# Nanobody mutations against a plasmid stabilization protein

The target is a plasmid stabilization system protein from Cyanophyceae.

Target sequence: MKFIVIHTEARKELDAAIAYYEAQKVGLGLDLLSEVETVILKIQQNPNLGTPHKIAGIRRYTIQRFPYIIFYTELEAVIWVIAIAHSKRKPNYWKQRNLETE

Starting nanobody, numbered sequentially along its chain: DVQLVESGGGLVQAGGSLRLSCAASGFTFSNYDMYWGRQAPGKGREWVSDISSSGSITYYASSVKGRFTISRDNAKNTLYLQMNNLKPEDTALYYCVKISLSGDGVPSEVWGQGTQVTVSS

Structure prediction before any mutation:
């Protein structure tokens, strides 16, 4: 079973989302965290859980209760979560994360 | 070629400290988040800590939080892990890891060969 690596910008996205929902209603941010953690565990058990995204090798999973999408890829030793993106953000805004220079 | 070379491991008594280093070459180190992973004998690989490209943001596995400190020196292309209050369960081969995306969006990973940390009771 491959271990999960979450990009620091994706962690910031999640932390900000948790804070936002917790400010709306006590406990709501924790509900988001719990759902994200559950989905990440499911992805760890079955990396094909999400659907293919336009960018080759990247998959996406839409969170059921909240307007967030998990973008991830399976590598040889890890599962890399590149983004935990609000559904209204610009498509593929996260593509430059850890981009290789030519 | 991308190279990651870990050092600083060794044998230490429980409660002791070690500082691991990872020398990076073959890429622009300051553009990338970097990671420490470990693998205990007979077990799968485990995430330990990560640090943002600038060094300003860090995260830790719950099992090491408060005891381990990740840092980086972008001028020296070096990643560090300060390990304090070491426990026998920290015994593992420790790796630094680079994960990246190509211009075509193809993800890749590079692991060093690792440095052994052994904590005796």

All structures and binding effects here are model predictions, so experiments might show something different.

## 1. D33→P

Q: Binder D33, in CDR1, packs against and hydrogen-bonds to target H7 and T8. Following D33→P, how does predicted binding compare with the starting baseline?

A: It is comparable, so the baseline stays. Proline gives up those hydrogen bonds and rests against target H7 and N98, suggesting that the bonds add little or that packing replaces them.

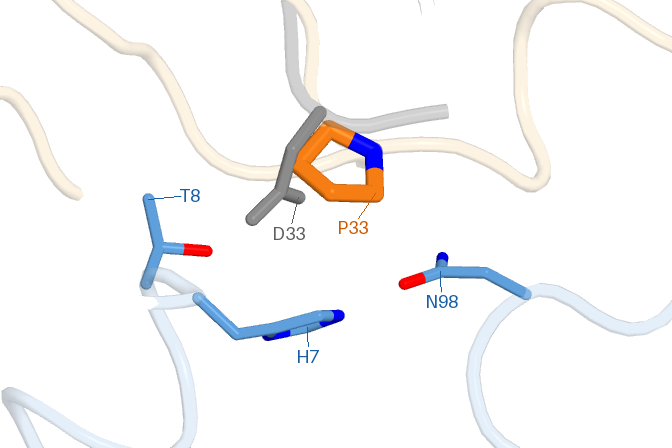
D33→P with target H7, T8 and N98, showing the old side chain in gray, the new one in orange and target residues in blue. Here and below, any dashes link polar atoms that lie close in one sampled model; the text counts only contacts that most of the models share.

## 2. P107→Q

Q: Binder P107, in CDR3, lies against target T73 and L75. Is predicted binding gained or reduced with P107→Q?

A: Reduced, and proline stays. Glutamine keeps both contacts, adds target G57 and hydrogen-bonds to the target A56 backbone, so the contacts do not explain the loss.

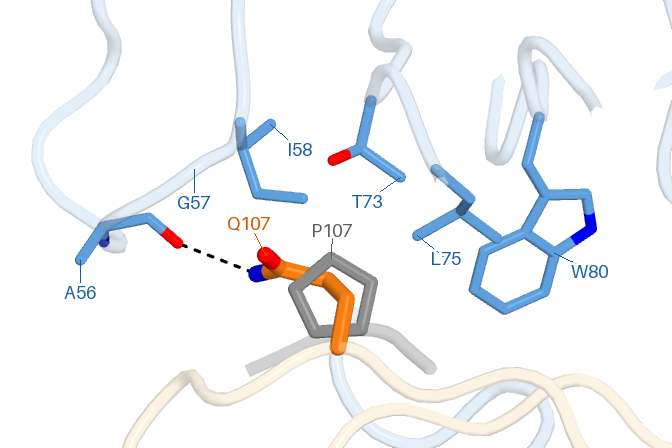
P107→Q with target A56, G57, T73 and L75.

## 3. T28→A

Q: Binder T28, in CDR1, makes no lasting target contact. Does T28→A leave predicted affinity intact?

A: Yes, it does, probably because alanine also sits outside the interface. The baseline stays.

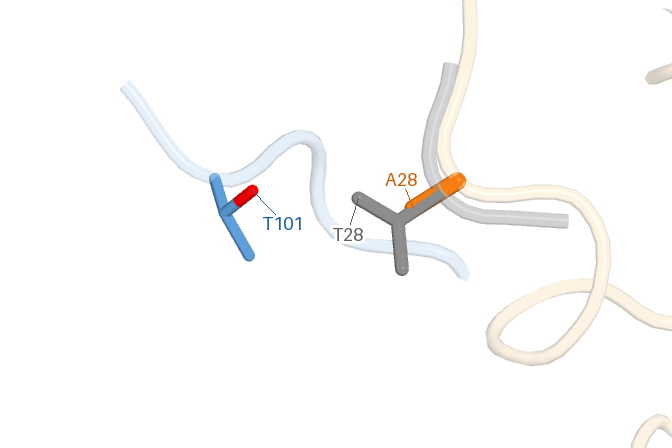
T28→A with target T101.

## 4. D33→F and S108→A

Q: Binder D33 hydrogen-bonds to target H7 and T8, and CDR3's S108 to target E100. Following D33→F and S108→A, how does the variant compare with the baseline?

A: It is predicted to bind worse and is dropped. Phenylalanine meets target V5, H7, W80 and N98, alanine grazes target L75, and binder Y35 leaves target V5. Lost hydrogen bonds or disturbed packing may be responsible, but neither mutation can be singled out.

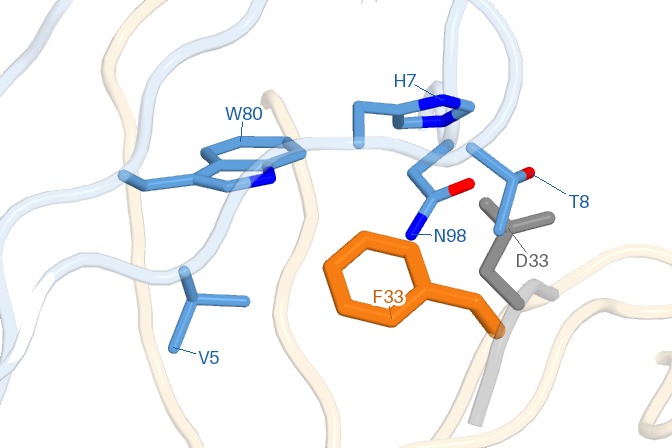
D33→F with target V5, H7, T8, W80 and N98.

## 5. G103→I

Q: Binder G103, in CDR3, just brushes target L99. Is modelled binding gained or reduced with G103→I?

A: Neither, and glycine stays. Isoleucine only skims target L99, E100 and E102, probably burying too little surface to matter.

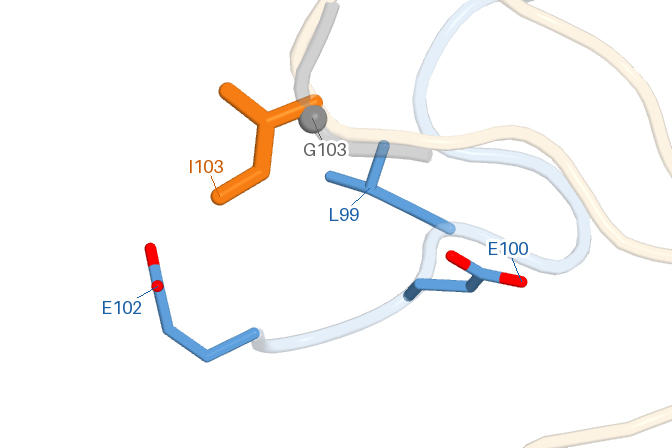
G103→I with target L99, E100 and E102.

## 6. P107→R

Q: Binder P107 rests on target T73 and L75. Does P107→R leave affinity intact?

A: Yes, predicted affinity is about the same, and the baseline stays. Arginine makes the contacts glutamine does, plus a hydrogen bond to target T73 that may offset the cost of replacing proline.

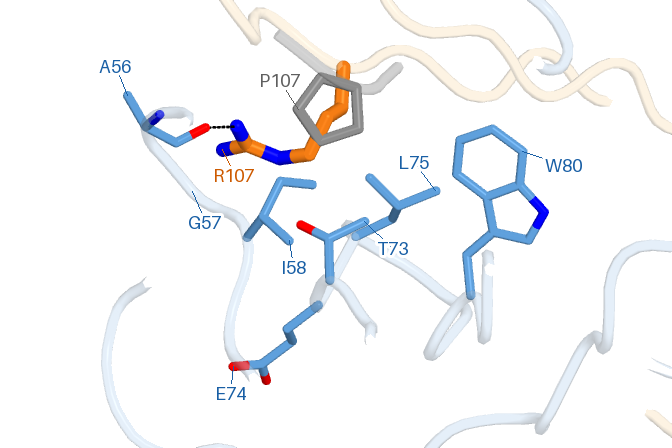
P107→R with target A56, G57, T73 and L75.

## 7. I99→L

Q: Binder I99, in CDR3, contacts target V5 and W80, and its backbone hydrogen-bonds to target N98. Following I99→L, how does binding compare with the baseline?

A: The variant is predicted to bind better and becomes the baseline. Leucine keeps these contacts and reaches target V78, while binder L101 gains target I82. Branching farther from the backbone seems to suit this hydrophobic patch.

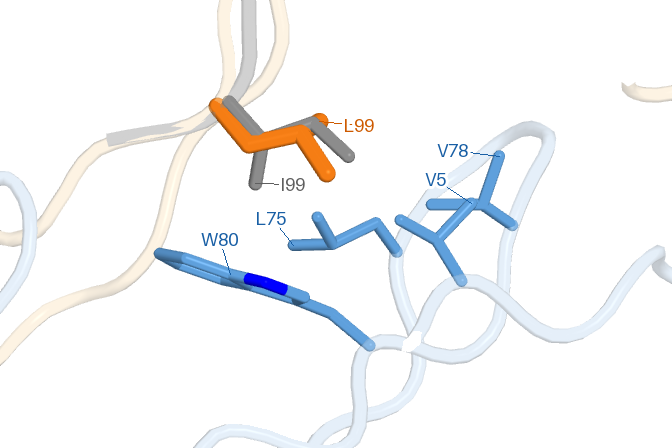
I99→L with target V5, L75, V78 and W80.

## 8. Y32→F

Q: Binder Y32, in CDR1, lies on target N98 and L99, hydrogen-bonding to the latter's backbone. Is computed binding gained or reduced with Y32→F?

A: Neither, so tyrosine stays. Phenylalanine loses the hydrogen bond but keeps the packing and adds target E100, suggesting that the hydroxyl is dispensable.

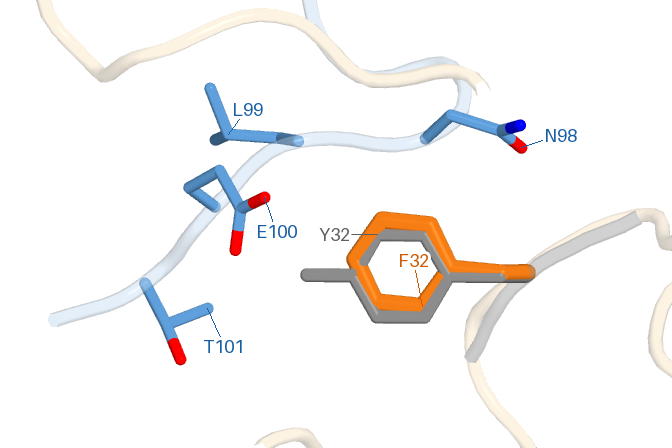
Y32→F with target N98, L99, E100 and T101.

## 9. D33→R and Y35→F

Q: In CDR1, binder D33 contacts target H7, T8 and N98, and binder Y35 sits against target V5. Do D33→R and Y35→F leave affinity unchanged?

A: No, predicted affinity increases, and both mutations enter the baseline. Arginine forms a salt bridge with target E100 and a hydrogen bond to the target I6 backbone, while phenylalanine stays on target V5.

The nanobody shifts: its R45 gains a salt bridge with target E76, its N31 pairs backbones with target E100, and its D50 loses a salt bridge with target R11. A better match to the target's acidic residues may help, though this variant cannot separate the two mutations.

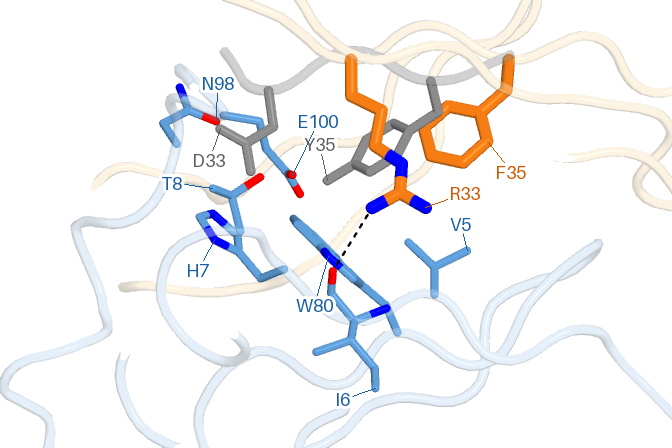
D33→R and Y35→F with target V5, I6, H7, T8 and E100.

## 10. P107→R

Q: Binder P107 now nestles against target I58, T73 and W80. Following P107→R, how does binding compare with this baseline?

A: It is predicted to be far worse, and proline stays. No reliable binding arrangement emerges, so new contacts are unknown. The shifted interface may have no room for the long, charged side chain tolerated earlier.

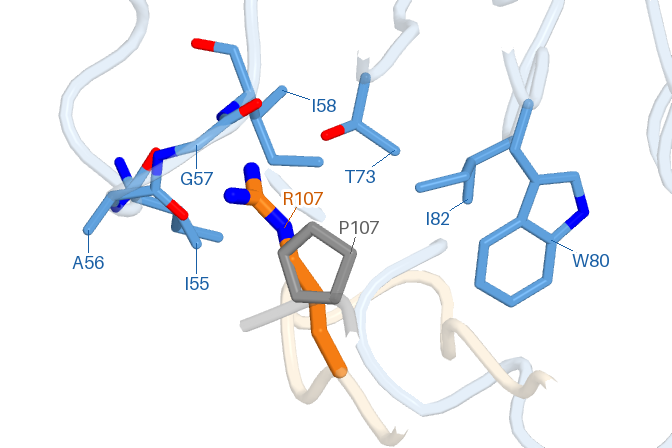
P107→R, laid onto the earlier design's pose, with target I58, T73 and W80.

## 11. L99→V and G105→E

Q: In CDR3, binder L99 presses on target V78 and W80, while binder G105 skims target I55, I58 and K95. Is predicted binding gained or reduced with L99→V and G105→E?

A: Greatly reduced, and both are dropped. The variant cannot be placed on the target with confidence. Valine may underfill the patch, or glutamate may strain the loop; either could be responsible.

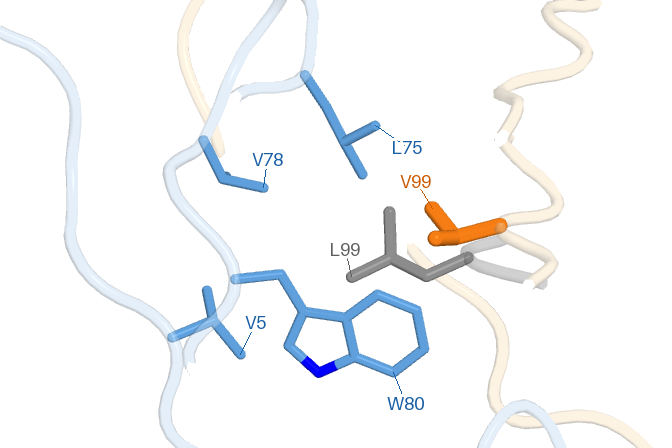
L99→V with target V5, L75, V78 and W80.

## 12. F35→D

Q: Binder F35 covers target V5. Does F35→D leave affinity intact?

A: No, predicted affinity drops sharply, so phenylalanine stays. Aspartate hardly reaches target V5, and binder R33 loses its hydrogen bond to target I6. A short, charged group probably cannot replace an aromatic ring against this nonpolar residue.

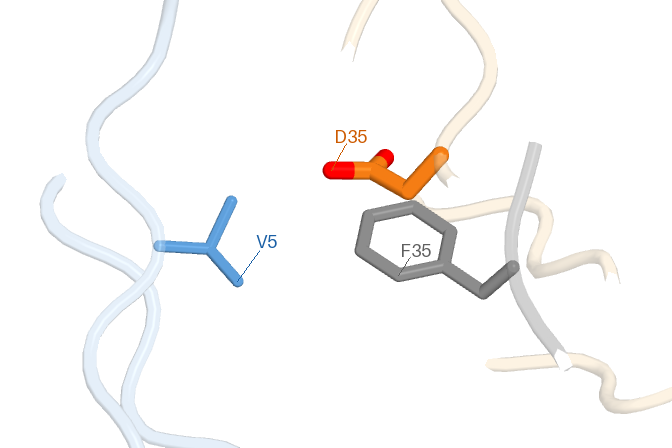
F35→D with target V5.

## 13. S56→R

Q: Binder S56, in CDR2, hydrogen-bonds to target E102. Following S56→R, how does binding compare with the baseline?

A: It is predicted to be comparable, and serine stays. Despite its opposite charge, arginine only grazes target E102. This contact at the end of the target chain probably contributes little.

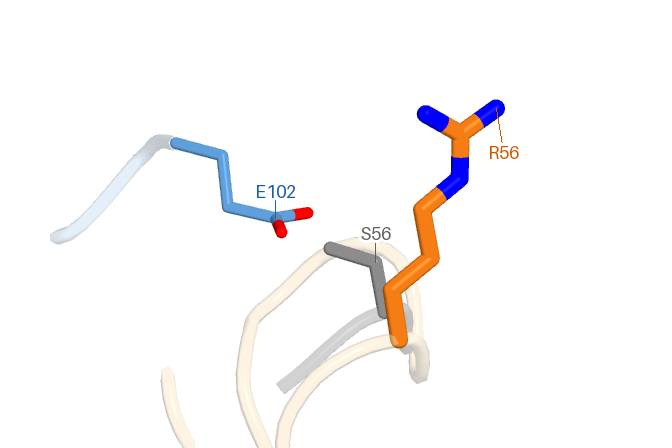
S56→R with target E102.

## 14. L101→G

Q: Binder L101, in CDR3, fits against target W80, I82 and R97, with a backbone hydrogen bond to target N98. Is modelled binding gained or reduced with L101→G?

A: Greatly reduced, so leucine stays. Glycine's backbone hydrogen-bonds to target L99 and E100, but the side-chain packing disappears, along with some CDR1 contacts. Leucine likely serves as a hydrophobic anchor.

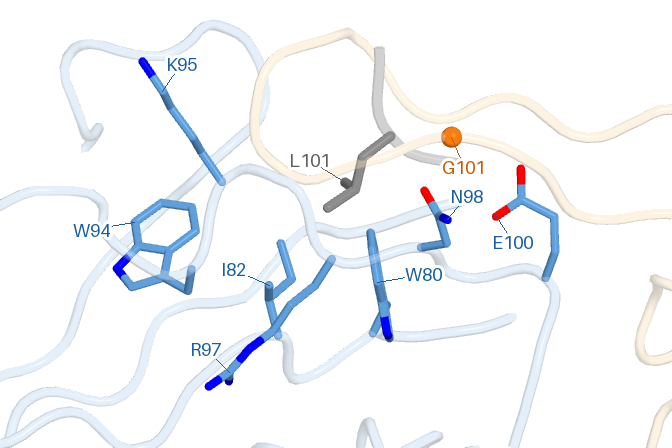
L101→G with target W80, I82, R97, N98 and E100.

## 15. S102→G

Q: Binder S102, in CDR3, lightly touches target K95. Does S102→G leave affinity intact?

A: Yes, predicted affinity holds, and the baseline stays. Glycine makes the same faint contact. Although some contacts elsewhere change, the serine side chain seems unimportant.

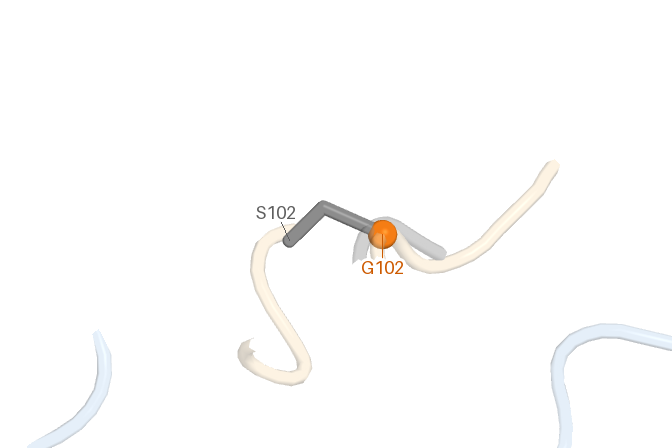
S102→G, with no target residue close enough to draw.

## 16. R33→Y

Q: Binder R33 forms a salt bridge with target E100 and hydrogen-bonds to the target I6 backbone. Following R33→Y, how does the variant compare with the baseline?

A: It is predicted to bind worse, so arginine stays. Tyrosine settles against target V5, H7, T8 and N98, and the nanobody shifts, separating its N31 from target E100 and its R45 from target E76. Arginine probably helps hold the more favorable orientation.

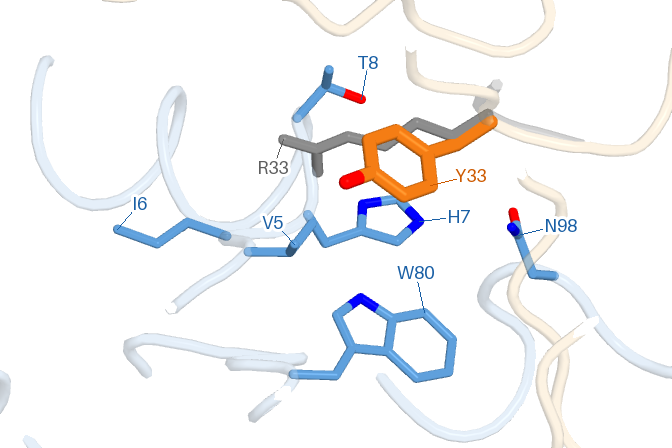
R33→Y, with the old binder laid onto the new pose, beside target V5, I6, H7, T8 and N98.

## 17. S100→T

Q: Binder S100, in CDR3, makes only glancing contact with target W80 and N98. Is predicted binding gained or reduced with S100→T?

A: Gained, and this variant becomes the baseline. Threonine hydrogen-bonds to target N98, perhaps because its extra methyl group steadies the hydroxyl in a suitable direction.

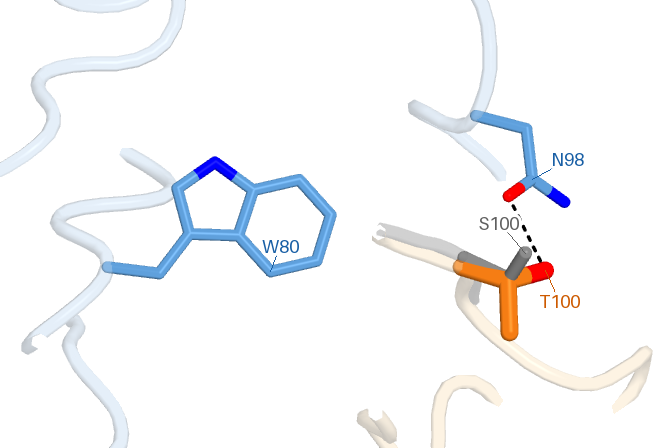
S100→T with target W80 and N98.

## 18. D104→E

Q: Binder D104, in CDR3, brushes target I55 and K95. Does D104→E leave affinity intact?

A: Yes, computed affinity is intact, and aspartate stays. Glutamate keeps the same charge and marginal contacts, so its extra length apparently adds nothing.

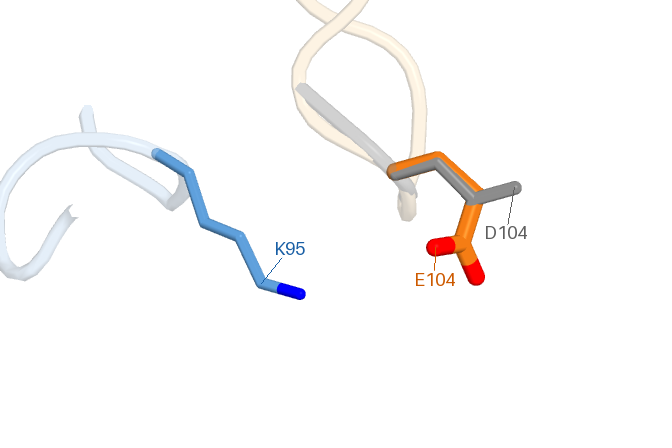
D104→E with target K95.

## What the target wants from a binder

The best design carries D33→R, Y35→F, I99→L and S100→T. It is predicted to bind far better than the starting nanobody, with a confidently modelled interface.

Final sequence: DVQLVESGGGLVQAGGSLRLSCAASGFTFSNYRMFWGRQAPGKGREWVSDISSSGSITYYASSVKGRFTISRDNAKNTLYLQMNNLKPEDTALYYCVKLTLSGDGVPSEVWGQGTQVTVSS

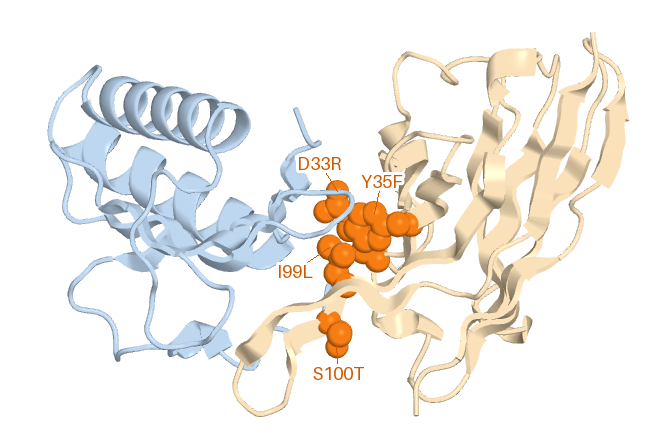
The final complex, with the target in pale blue, the binder in pale orange and side chains that differ from the start as orange spheres.

The predictions favor hydrophobic CDR3 packing around target W80: binder L99 also reaches target V78, binder L101 meets target I82, and binder P107 fits against target I58 and T73. An aromatic ring at binder position 35 covers target V5.

Around this core, they favor threonine at binder position 100 for target N98, and arginine at position 33 for the target I6 backbone and E100, although the final model shows the latter contact as packing only. Binder R45 pairs with target E76.

The predictions argue against removing the side chain at binder position 101, placing aspartate at 35, tyrosine at 33, or glutamine or arginine at 107, even though that arginine is tolerated in the starting design. They also disfavor the pairs D33→F with S108→A and L99→V with G105→E. The mutations tried at binder positions 28, 32, 56, 102, 103 and 104 make little predicted difference.